# Designing a minibinder for a FadR/GntR family regulator

The target is a FadR/GntR family transcriptional regulator from Rhodoligotrophos.

Target sequence: MIEGLRVKRLLADQIAEVLRREIVEGVRSPGSRLPTEQQLAEMFDVGRAAIREAISRLKQDGLVQSRQGLGAFVTETGISTAFRIEPARLDRRELALMFEFRRPLEVDAAGLAAAHRTKAQIGRLREAKEQMAQAIEMGEDGTTADAFFHRCIAEASGNHYFIEFMSFLESSVRGAIMTARQNTAQFPGLGRMVEAEHETVYRSVEAGDVDGARAAMLTHLTNAASRLRLTRPAGPSAKRRKT

Starting binder: RATITAREFRLGDLRLVLYRTRFKAGLELFQLEVYDPDRPDVYTAFFFMRTSRGVRFLGVRRYPVPR

Backbone model:
């Protein structure tokens, strides 16, 4: 259970992020009035203190200003100057952290998949494994087949929390992180390594071997991270680039 | 009233905390906090919203670690 002070901060952060997105996307136009604190508290079903803090953060961002006796209004500029990392501006380290975050979740999902598997789920997992083998034979990068394999694991876990969150990670960061995986297809033999790793995961899940499935997935994801580092271009040097 | 659940993870030397918040009328947000020992003064929070079409990334912010 989370402490009460932490709960208030989390709610304020989240409410501010929702309202900020609406302002930035133009749903709440420059010059428009926000709902009152009471109306917002009712809309979100939260305490007014969390709403006050959320509005205070929007004011600090320069997105909202108070007008005497009239309430809070979206500013005419609508430009945020706050501490904010835009999605397209995550640096290489932060992208690597997002990629590394999936590892403990996918390892746990593999164990749950082994514990809760059905024949239908094993059949889908076998199909995904075979699609990877076919992609490797055809000289393709196997990215689609890899994504399908990991989705099948998440679905076989039987835990809706894992299913929802794995889908969310894949959709939210796949374009940035999984693009680096496509580069591994340019190195002979790496596809066969992925195929063998998927086979080990598959066999462990099919057998209901919880610890074996966890270990196989951990090995696979650790190797995948290593393969990505081998294929990533170096960042720009401190000196001017050559012409 | 809003309900919050939390799950902590380790990823190497990183500490990650995933919050799931359900607001009124089925509004549901996820907040992933990343605590990096190389940057102990701050944490990074990723925000996502559940929609009928899936999960939408809302934004990412860096905050000071509470005292």
């Amino acid at each position: 259970m989370i402490e009460g002070l932490r709960v208030k901060r989390l709610l304020a952060d989240q409410i501010a992020e929702v309202l900020r997105r609406e302002i930035v996307e133009g749903v709440r136009s420059p010059g428009s009035r926000l709902p009152t604190e009471q109306q917002l508290a009712e809309m979100f079903d939260v305490g007014r203190a969390a709403i006050r803090e959320a509005i205070s953060r929007l004011k600090q961002d320069g997105l909202v200003q108070s007008r005497q006796g009239l309430g809070a209004f979206v500013t005419e500029t609508g430009i945020s100057t706050a501490f904010r990392i835009e999605p397209a501006r995550l640096d290489r380290r932060e992208l690597a952290l997002m990629f590394e975050f999936r590892r403990p979740l996918e390892v746990d999902a593999a164990g749950l998949a082994a514990a809760h598997r059905t024949k239908a789920q094993i059949g889908r997992l076998r199909e995904a494994k075979e699609q990877m083998a076919q992609a490797i034979e055809m000289g393709e990068d196997g990215t689609t087949a890899d994504a399908f394999f990991h989705r099948c694991i998440a679905e076989a876990s039987g835990n809706h929390y894992f299913i929802e969150f794995m889908s969310f990670l894949e959709s939210s960061v796949r374009g940035a992180i999984m693009t680096a995986r496509q580069n591994t297809a340019q190195f002979p033999g790496l596809g066969r390594m992925v195929e063998a790793e998927h086979e080990t995961v598959y066999r462990s899940v099919e057998a209901g071997d919880v610890d074996g499935a966890r270990a196989a997935m951990l090995t696979h994801l650790t190797n995948a991270a290593s393969r990505l580092r081998l294929t990533r271009p170096a960042g720009p040097s401190a000196k001017r680039r050559k012409t | 009233r809003a309900t919050i659940t939390a799950r902590e993870f380790r990823l190497g030397d990183l500490r990650l905390v995933l919050y799931r918040t359900r607001f009124k009328a089925g509004l549901e947000l996820f907040q992933l906090e990343v605590y990096d020992p190389d940057r102990p003064d701050v944490y990074t929070a990723f925000f996502f919203m559940r929609t009928s079409r899936g999960v939408r990334f809302l934004g990412v912010r860096r905050y000071p670690v509470p005292r």

All structures and binding outcomes here are computed by a model, not measured.

## Candidate 1

What does Ile4Phe/Thr21His/Tyr43Gln do to the starting binder?

Result: Predicted affinity is lower. Originally, binder Ile4 in strand 1 packs against target Ile2, Val7, Leu10 and Leu11, while Thr21 and Tyr43 hydrogen-bond to target Gln14 and Arg9. The candidate cannot be placed reliably, leaving the cause unclear.

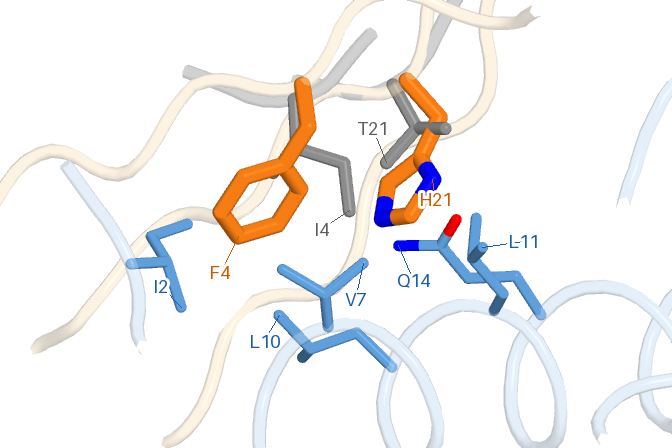
Ile4Phe/Thr21His laid onto the earlier pose near target Val7, Leu10 and Gln14, with old side chains gray, new ones orange and target residues blue. Dashes in these pictures mark polar contacts in a single prediction; the description keeps to bonds found in a majority of the models.

## Candidate 2

How does Ala2Pro/Leu29Val/Phe48Trp fare?

Result: It is predicted to bind much better and becomes the working design. In the binder's opening loop, Pro2 replaces a backbone hydrogen bond to target Asp45 with packing against target Leu11, Asp45 and Val46. Binder Val29 keeps target Gln14 but loses Val18. In strand 4, binder position 48 moves from target Phe168 and Ser172 to Phe101 and Phe165. Added nonpolar packing may explain the gain, though no change is isolated.

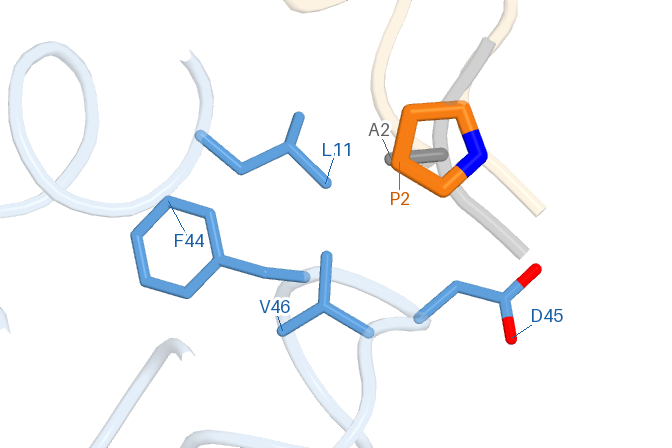
Ala2Pro beside target Leu11, Asp45 and Val46.

## Candidate 3

What follows from Arg1Tyr/Phe30Ser/Arg62Tyr?

Result: The calculation disfavors it. Binder Tyr1 adds contact with target Val46, and position 30 has no consistent partner either way. The pose shifts, and replacing binder Arg62 in strand 5 removes salt bridges to target Asp91 and Glu94, a plausible cost.

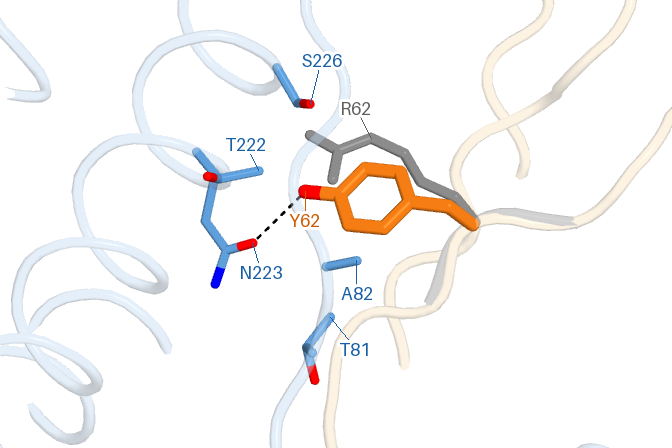
Arg62Tyr near target Thr222, Asn223 and Ser226, with the old binder laid onto the new pose.

## Candidate 4

What is the effect of Leu32Tyr/Arg39Val?

Result: Predicted affinity is essentially unchanged, so the working design stays. Binder position 32 in strand 3 loses its packing against target Phe101, while loop residue 39 no longer puts a positive charge beside target Arg93. Lost packing and relieved repulsion may cancel.

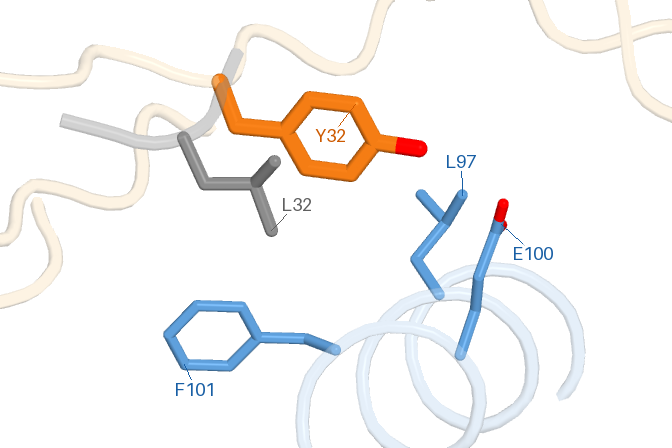
Leu32Tyr near target Leu97, Glu100 and Phe101.

## Candidate 5

How does Phe23Leu/Lys24Asn/Trp48Phe/Leu58Ala compare?

Result: It is inferior by the score. In strand 2, binder Phe23 contacts target Leu11, Gln14, Ile15 and Phe44, whereas leucine keeps only Phe44. Binder Ala58 hardly reaches the target, and positions 24 and 48 change partners as the pose shifts. Smaller side chains probably fill these surfaces less well.

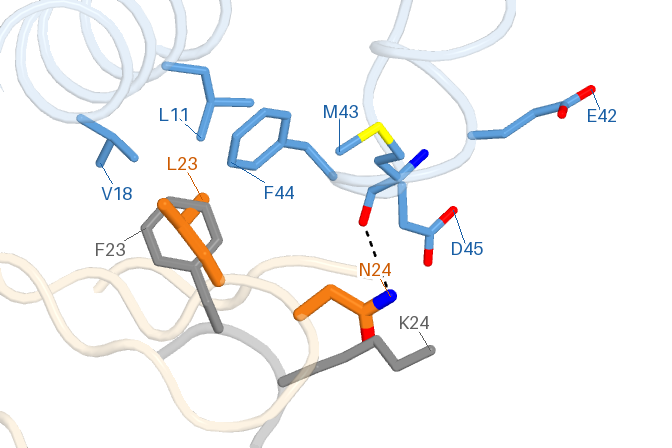
Phe23Leu/Lys24Asn near target Leu11, Met43 and Phe44, with the old binder laid onto the new pose.

## Candidate 6

What happens with Arg20Leu/Gln31Arg/Arg50Leu?

Result: Predicted affinity is much lower. In strand 3, binder position 31 trades its hydrogen bond to target Gln14 for a salt bridge to target Asp13. Binder position 50 loses its salt bridge to target Glu164, and position 20 has no stable contact either way. The original polar pairings may suit this surface better.

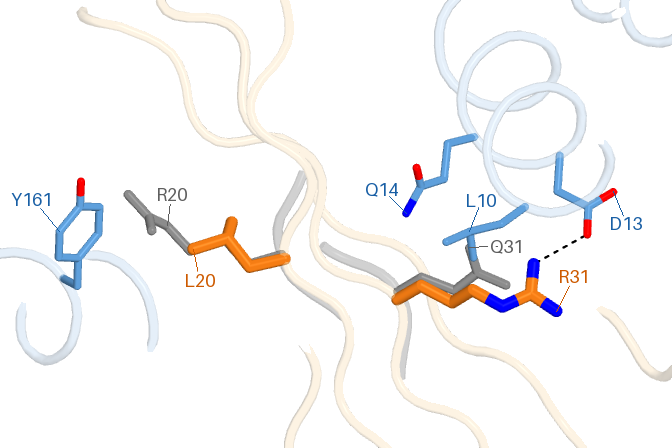
Gln31Arg/Arg20Leu with target Asp13, Gln14 and Tyr161.

## Candidate 7

Where does Gln31Arg/Leu58Tyr stand?

Result: It is predicted to bind far worse. No dependable pose emerges to compare with the packing of binder Leu58 against target Glu17, Val18 and Arg21. Both candidates carrying Arg31 fall sharply, casting suspicion on it without proving it responsible.

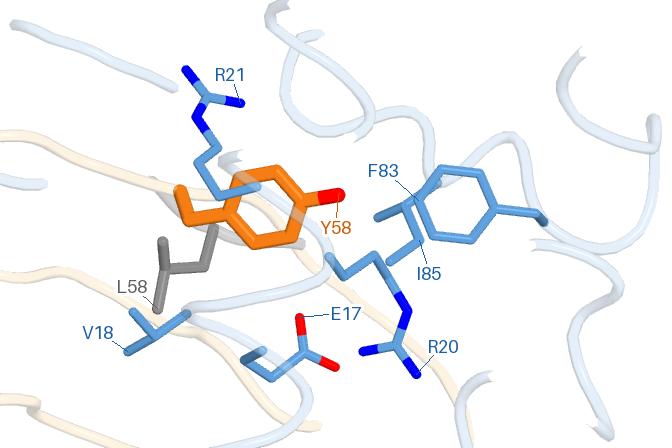
Leu58Tyr near target Glu17, Val18 and Arg21.

## Candidate 8

What does Val29Ala/Phe57Tyr/Val60Ile/Arg61Trp do?

Result: The calculation strongly disfavors it. Binder Ala29 still meets target Gln14, but strand 5 changes partners in a shifted pose. Binder position 57 leaves target Phe168, position 60 loses target Ile85 and Leu90, and position 61 gives up salt bridges to target Glu17 and Asp61. Any of these losses could contribute.

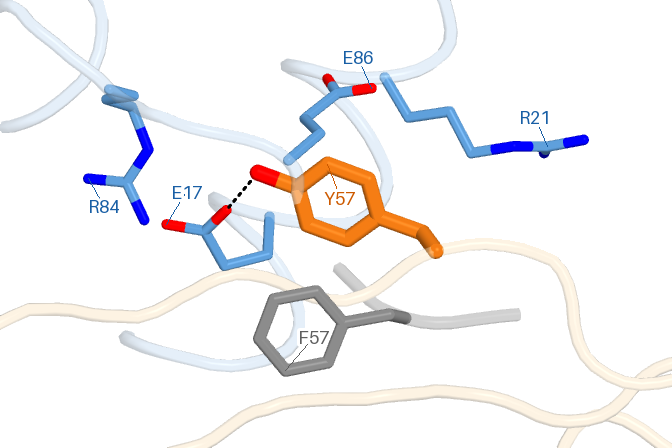
Phe57Tyr near target Glu17 and Arg21, with the old binder laid onto the new pose.

## Candidate 9

How does Leu16Gln/Phe23Leu/Phe57Tyr/Leu58Ile perform?

Result: Predicted affinity is lower. Binder Ile58 preserves leucine's contacts, but polar Gln16 only grazes target Phe101, and Tyr57 loses target Phe168. Binder Leu23 again makes less contact than phenylalanine, suggesting that this site suits a ring.

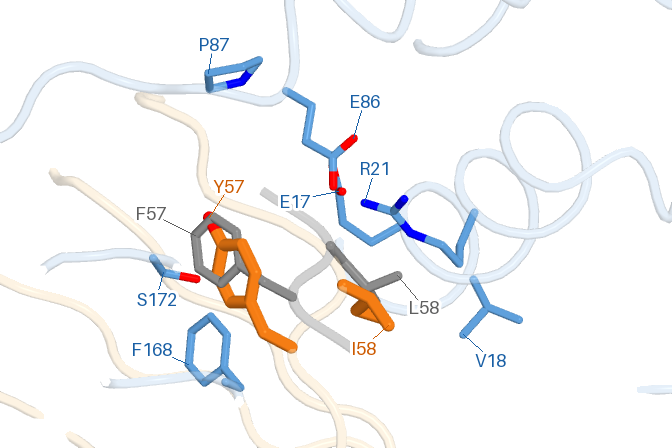
Phe57Tyr/Leu58Ile with target Val18, Arg21 and Phe168.

## Candidate 10

What comes of Leu11Val/Leu16Met/Leu18Met/Val55Pro?

Result: It is superior by the score and becomes the working design. The pose shifts, and binder Val11 in strand 1 packs against target Pro104, Leu105, Asp108 and Phe162, where leucine made only glancing contacts. Binder Met16 moves from target Phe101 to Leu105. Binder positions 18 and 55, previously unengaged, reach target Tyr161 and Ser167/Phe168 respectively. Broader coverage of this largely hydrophobic face probably helps.

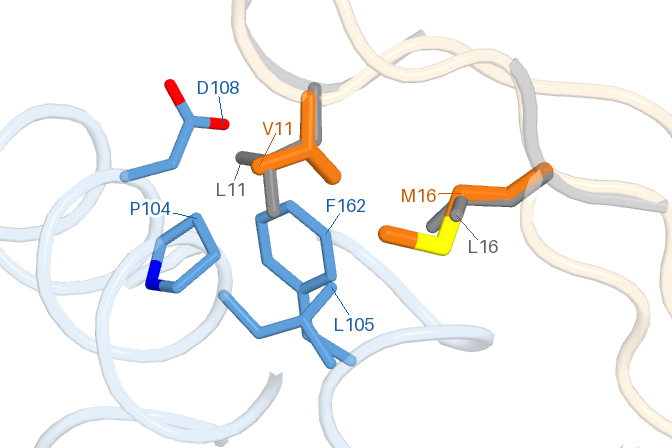
Leu11Val/Leu16Met near target Pro104, Leu105 and Phe162, with the old binder laid onto the new pose.

## Candidate 11

What is the outcome of Phe23Tyr/Phe30Val?

Result: The calculation favors it, making it the working design. Binder Tyr23 keeps the ring's packing against target Leu11, Ile15 and Phe44 and adds a hydrogen bond to target Gln14. Binder position 30 only brushes target Glu164 either way. The hydroxyl is a plausible contributor, although binder Arg20 also gains a salt bridge to target Glu164.

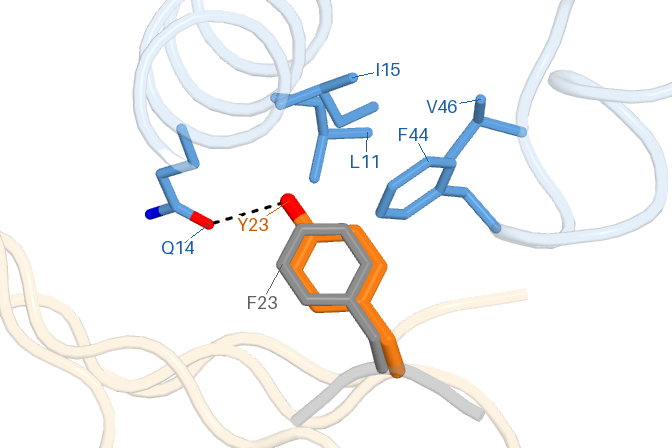
Phe23Tyr among target Leu11, Gln14, Ile15 and Phe44.

## Candidate 12

How does Phe9Tyr/Leu58Phe/Tyr63Pro measure up?

Result: It is predicted to bind much worse. Binder Phe58 retains packing against target Val18 and Arg21, but the pose shifts and binder position 9 loses target Phe162. Binder Pro63 loses tyrosine's contact with target Asp13 and hydrogen bond to target Arg57. Proline may also distort strand 5.

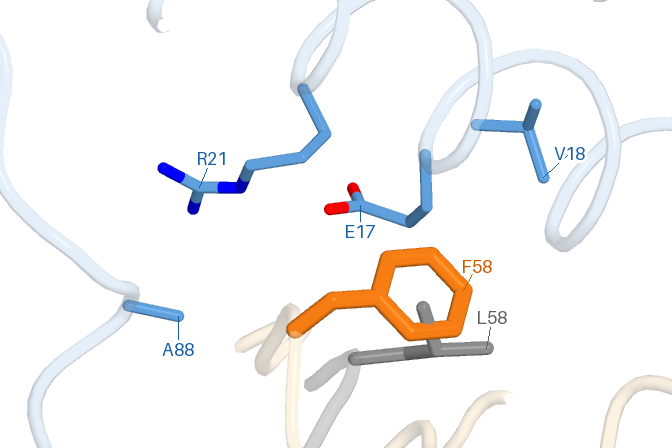
Leu58Phe beside target Glu17, Val18 and Arg21.

## Candidate 13

What happens with Thr21Ile/Leu27Val/Phe47Pro/Pro55Asp?

Result: It is far inferior by the score. No trustworthy pose is found, so explanations are tentative. Binder Ile21 cannot reproduce threonine's hydrogen bond to target Gln14. Binder Pro47 removes a ring lying against target Asp13, Gln14 and Glu17, and may disrupt strand 4.

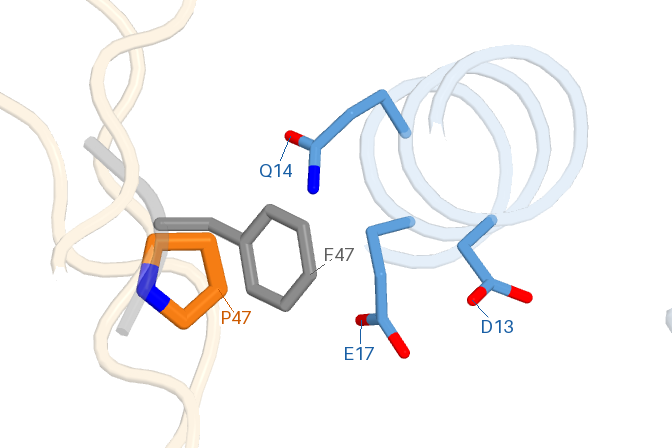
Phe47Pro near target Asp13, Gln14 and Glu17.

## Candidate 14

What does Arg7Ser/Val11Leu/Phe57Ser/Val60Arg bring?

Result: Predicted affinity is much lower. Binder Ser7 still hydrogen-bonds to target Tyr161, but Leu11 loses target Asp108 and Phe162 in a shifted pose. Binder Ser57 abandons target Arg21, Leu90, Glu94, Met98 and Phe168. Binder Arg60 gains a salt bridge to target Glu94 while losing target Leu97 and Met98, apparently too little to offset the lost packing.

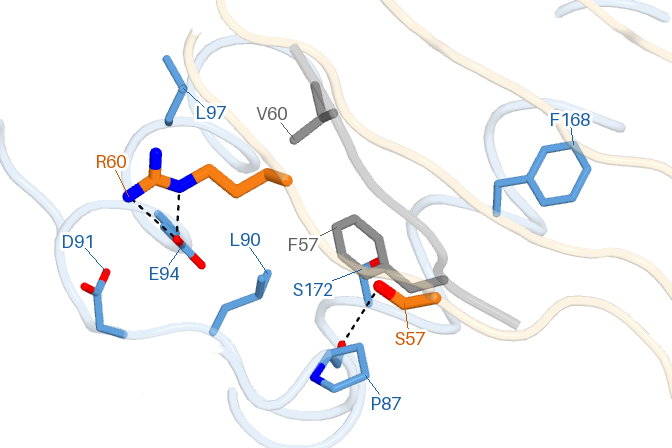
Phe57Ser/Val60Arg near target Leu90, Glu94, Leu97 and Phe168.

## Candidate 15

How does Phe9Ile/Leu14Val/Pro55Thr fare?

Result: The calculation heavily disfavors it. Binder position 9 keeps target Tyr161 but swaps Phe162 for Phe165. Binder position 14 loses only faint contacts, and Thr55 still meets target Phe168. These modest differences do not explain so large a drop.

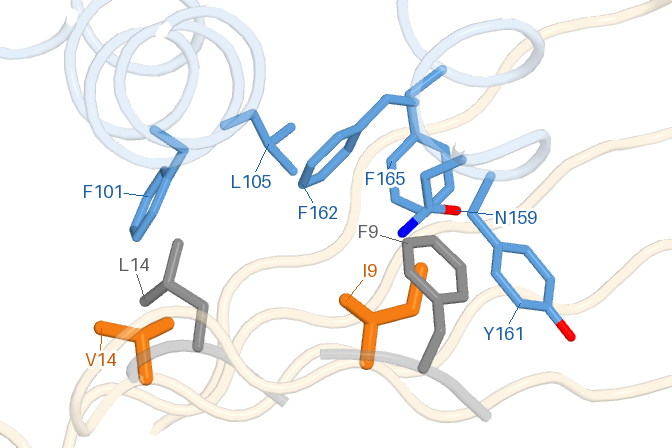
Phe9Ile/Leu14Val near target Leu105, Tyr161, Phe162 and Phe165.

## Candidate 16

What follows from Ile4Glu/Arg7Glu/Leu27Ala/Pro55Ala?

Result: It is predicted to bind far worse. Binder Glu4 puts a charge beside nonpolar target Val7, and Glu7 loses the hydrogen bond to target Tyr161. The alanines at binder positions 27 and 55 lose or weaken packing against target Phe44 and Phe168. These losses probably accumulate.

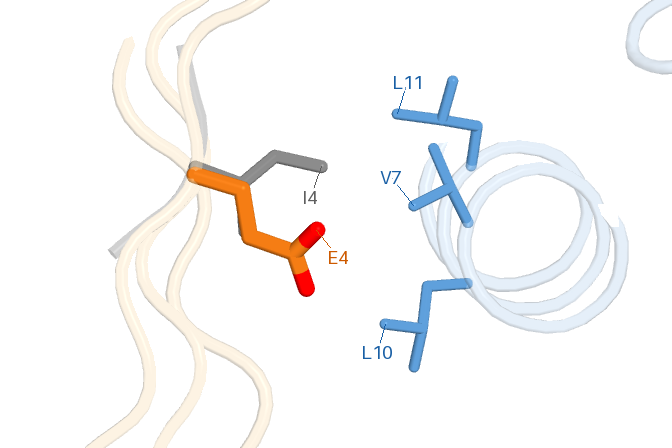
Ile4Glu near target Val7, Leu10 and Leu11.

## What this target wants

Candidate 11 is the best design, with much higher predicted affinity than the start and a confidently modelled interface. It carries the changes from candidates 2, 10 and 11.

Final binder: RPTITAREFRVGDLRMVMYRTRYKAGLEVVQLEVYDPDRPDVYTAFFWMRTSRGPRFLGVRRYPVPR

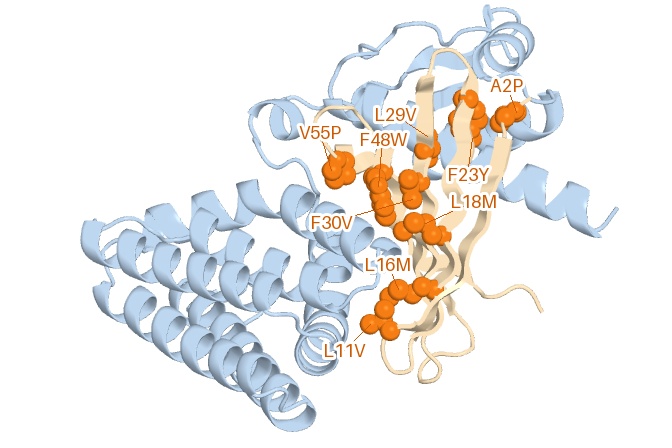
The final complex, with the target pale blue, the binder pale orange and side chains that differ from the start as orange spheres.

Because changes came in groups, individual preferences are inferences. The predictions favor hydrophobic coverage of the target face containing Met98, Phe101, Leu105, Tyr161, Phe162, Phe165 and Phe168. The binder supplies rings at 9, 46, 48 and 57, compact residues at 11, 55 and 60, and methionines at 16 and 18.

Around target Gln14, they favor packing combined with hydrogen bonds: binder Tyr23 offers both, supported by polar Thr21 and Gln31 and aromatic Phe47 and Tyr63. Aliphatic binder residues 4, 27 and 58 cover target Val7, Phe44 and Val18, while binder arginines 20 and 50 pair with target Glu164.

The predictions disfavor combinations that shrink the rings, put charges on nonpolar patches, place arginine at binder position 31, or replace binder Phe47 or Tyr63 with proline.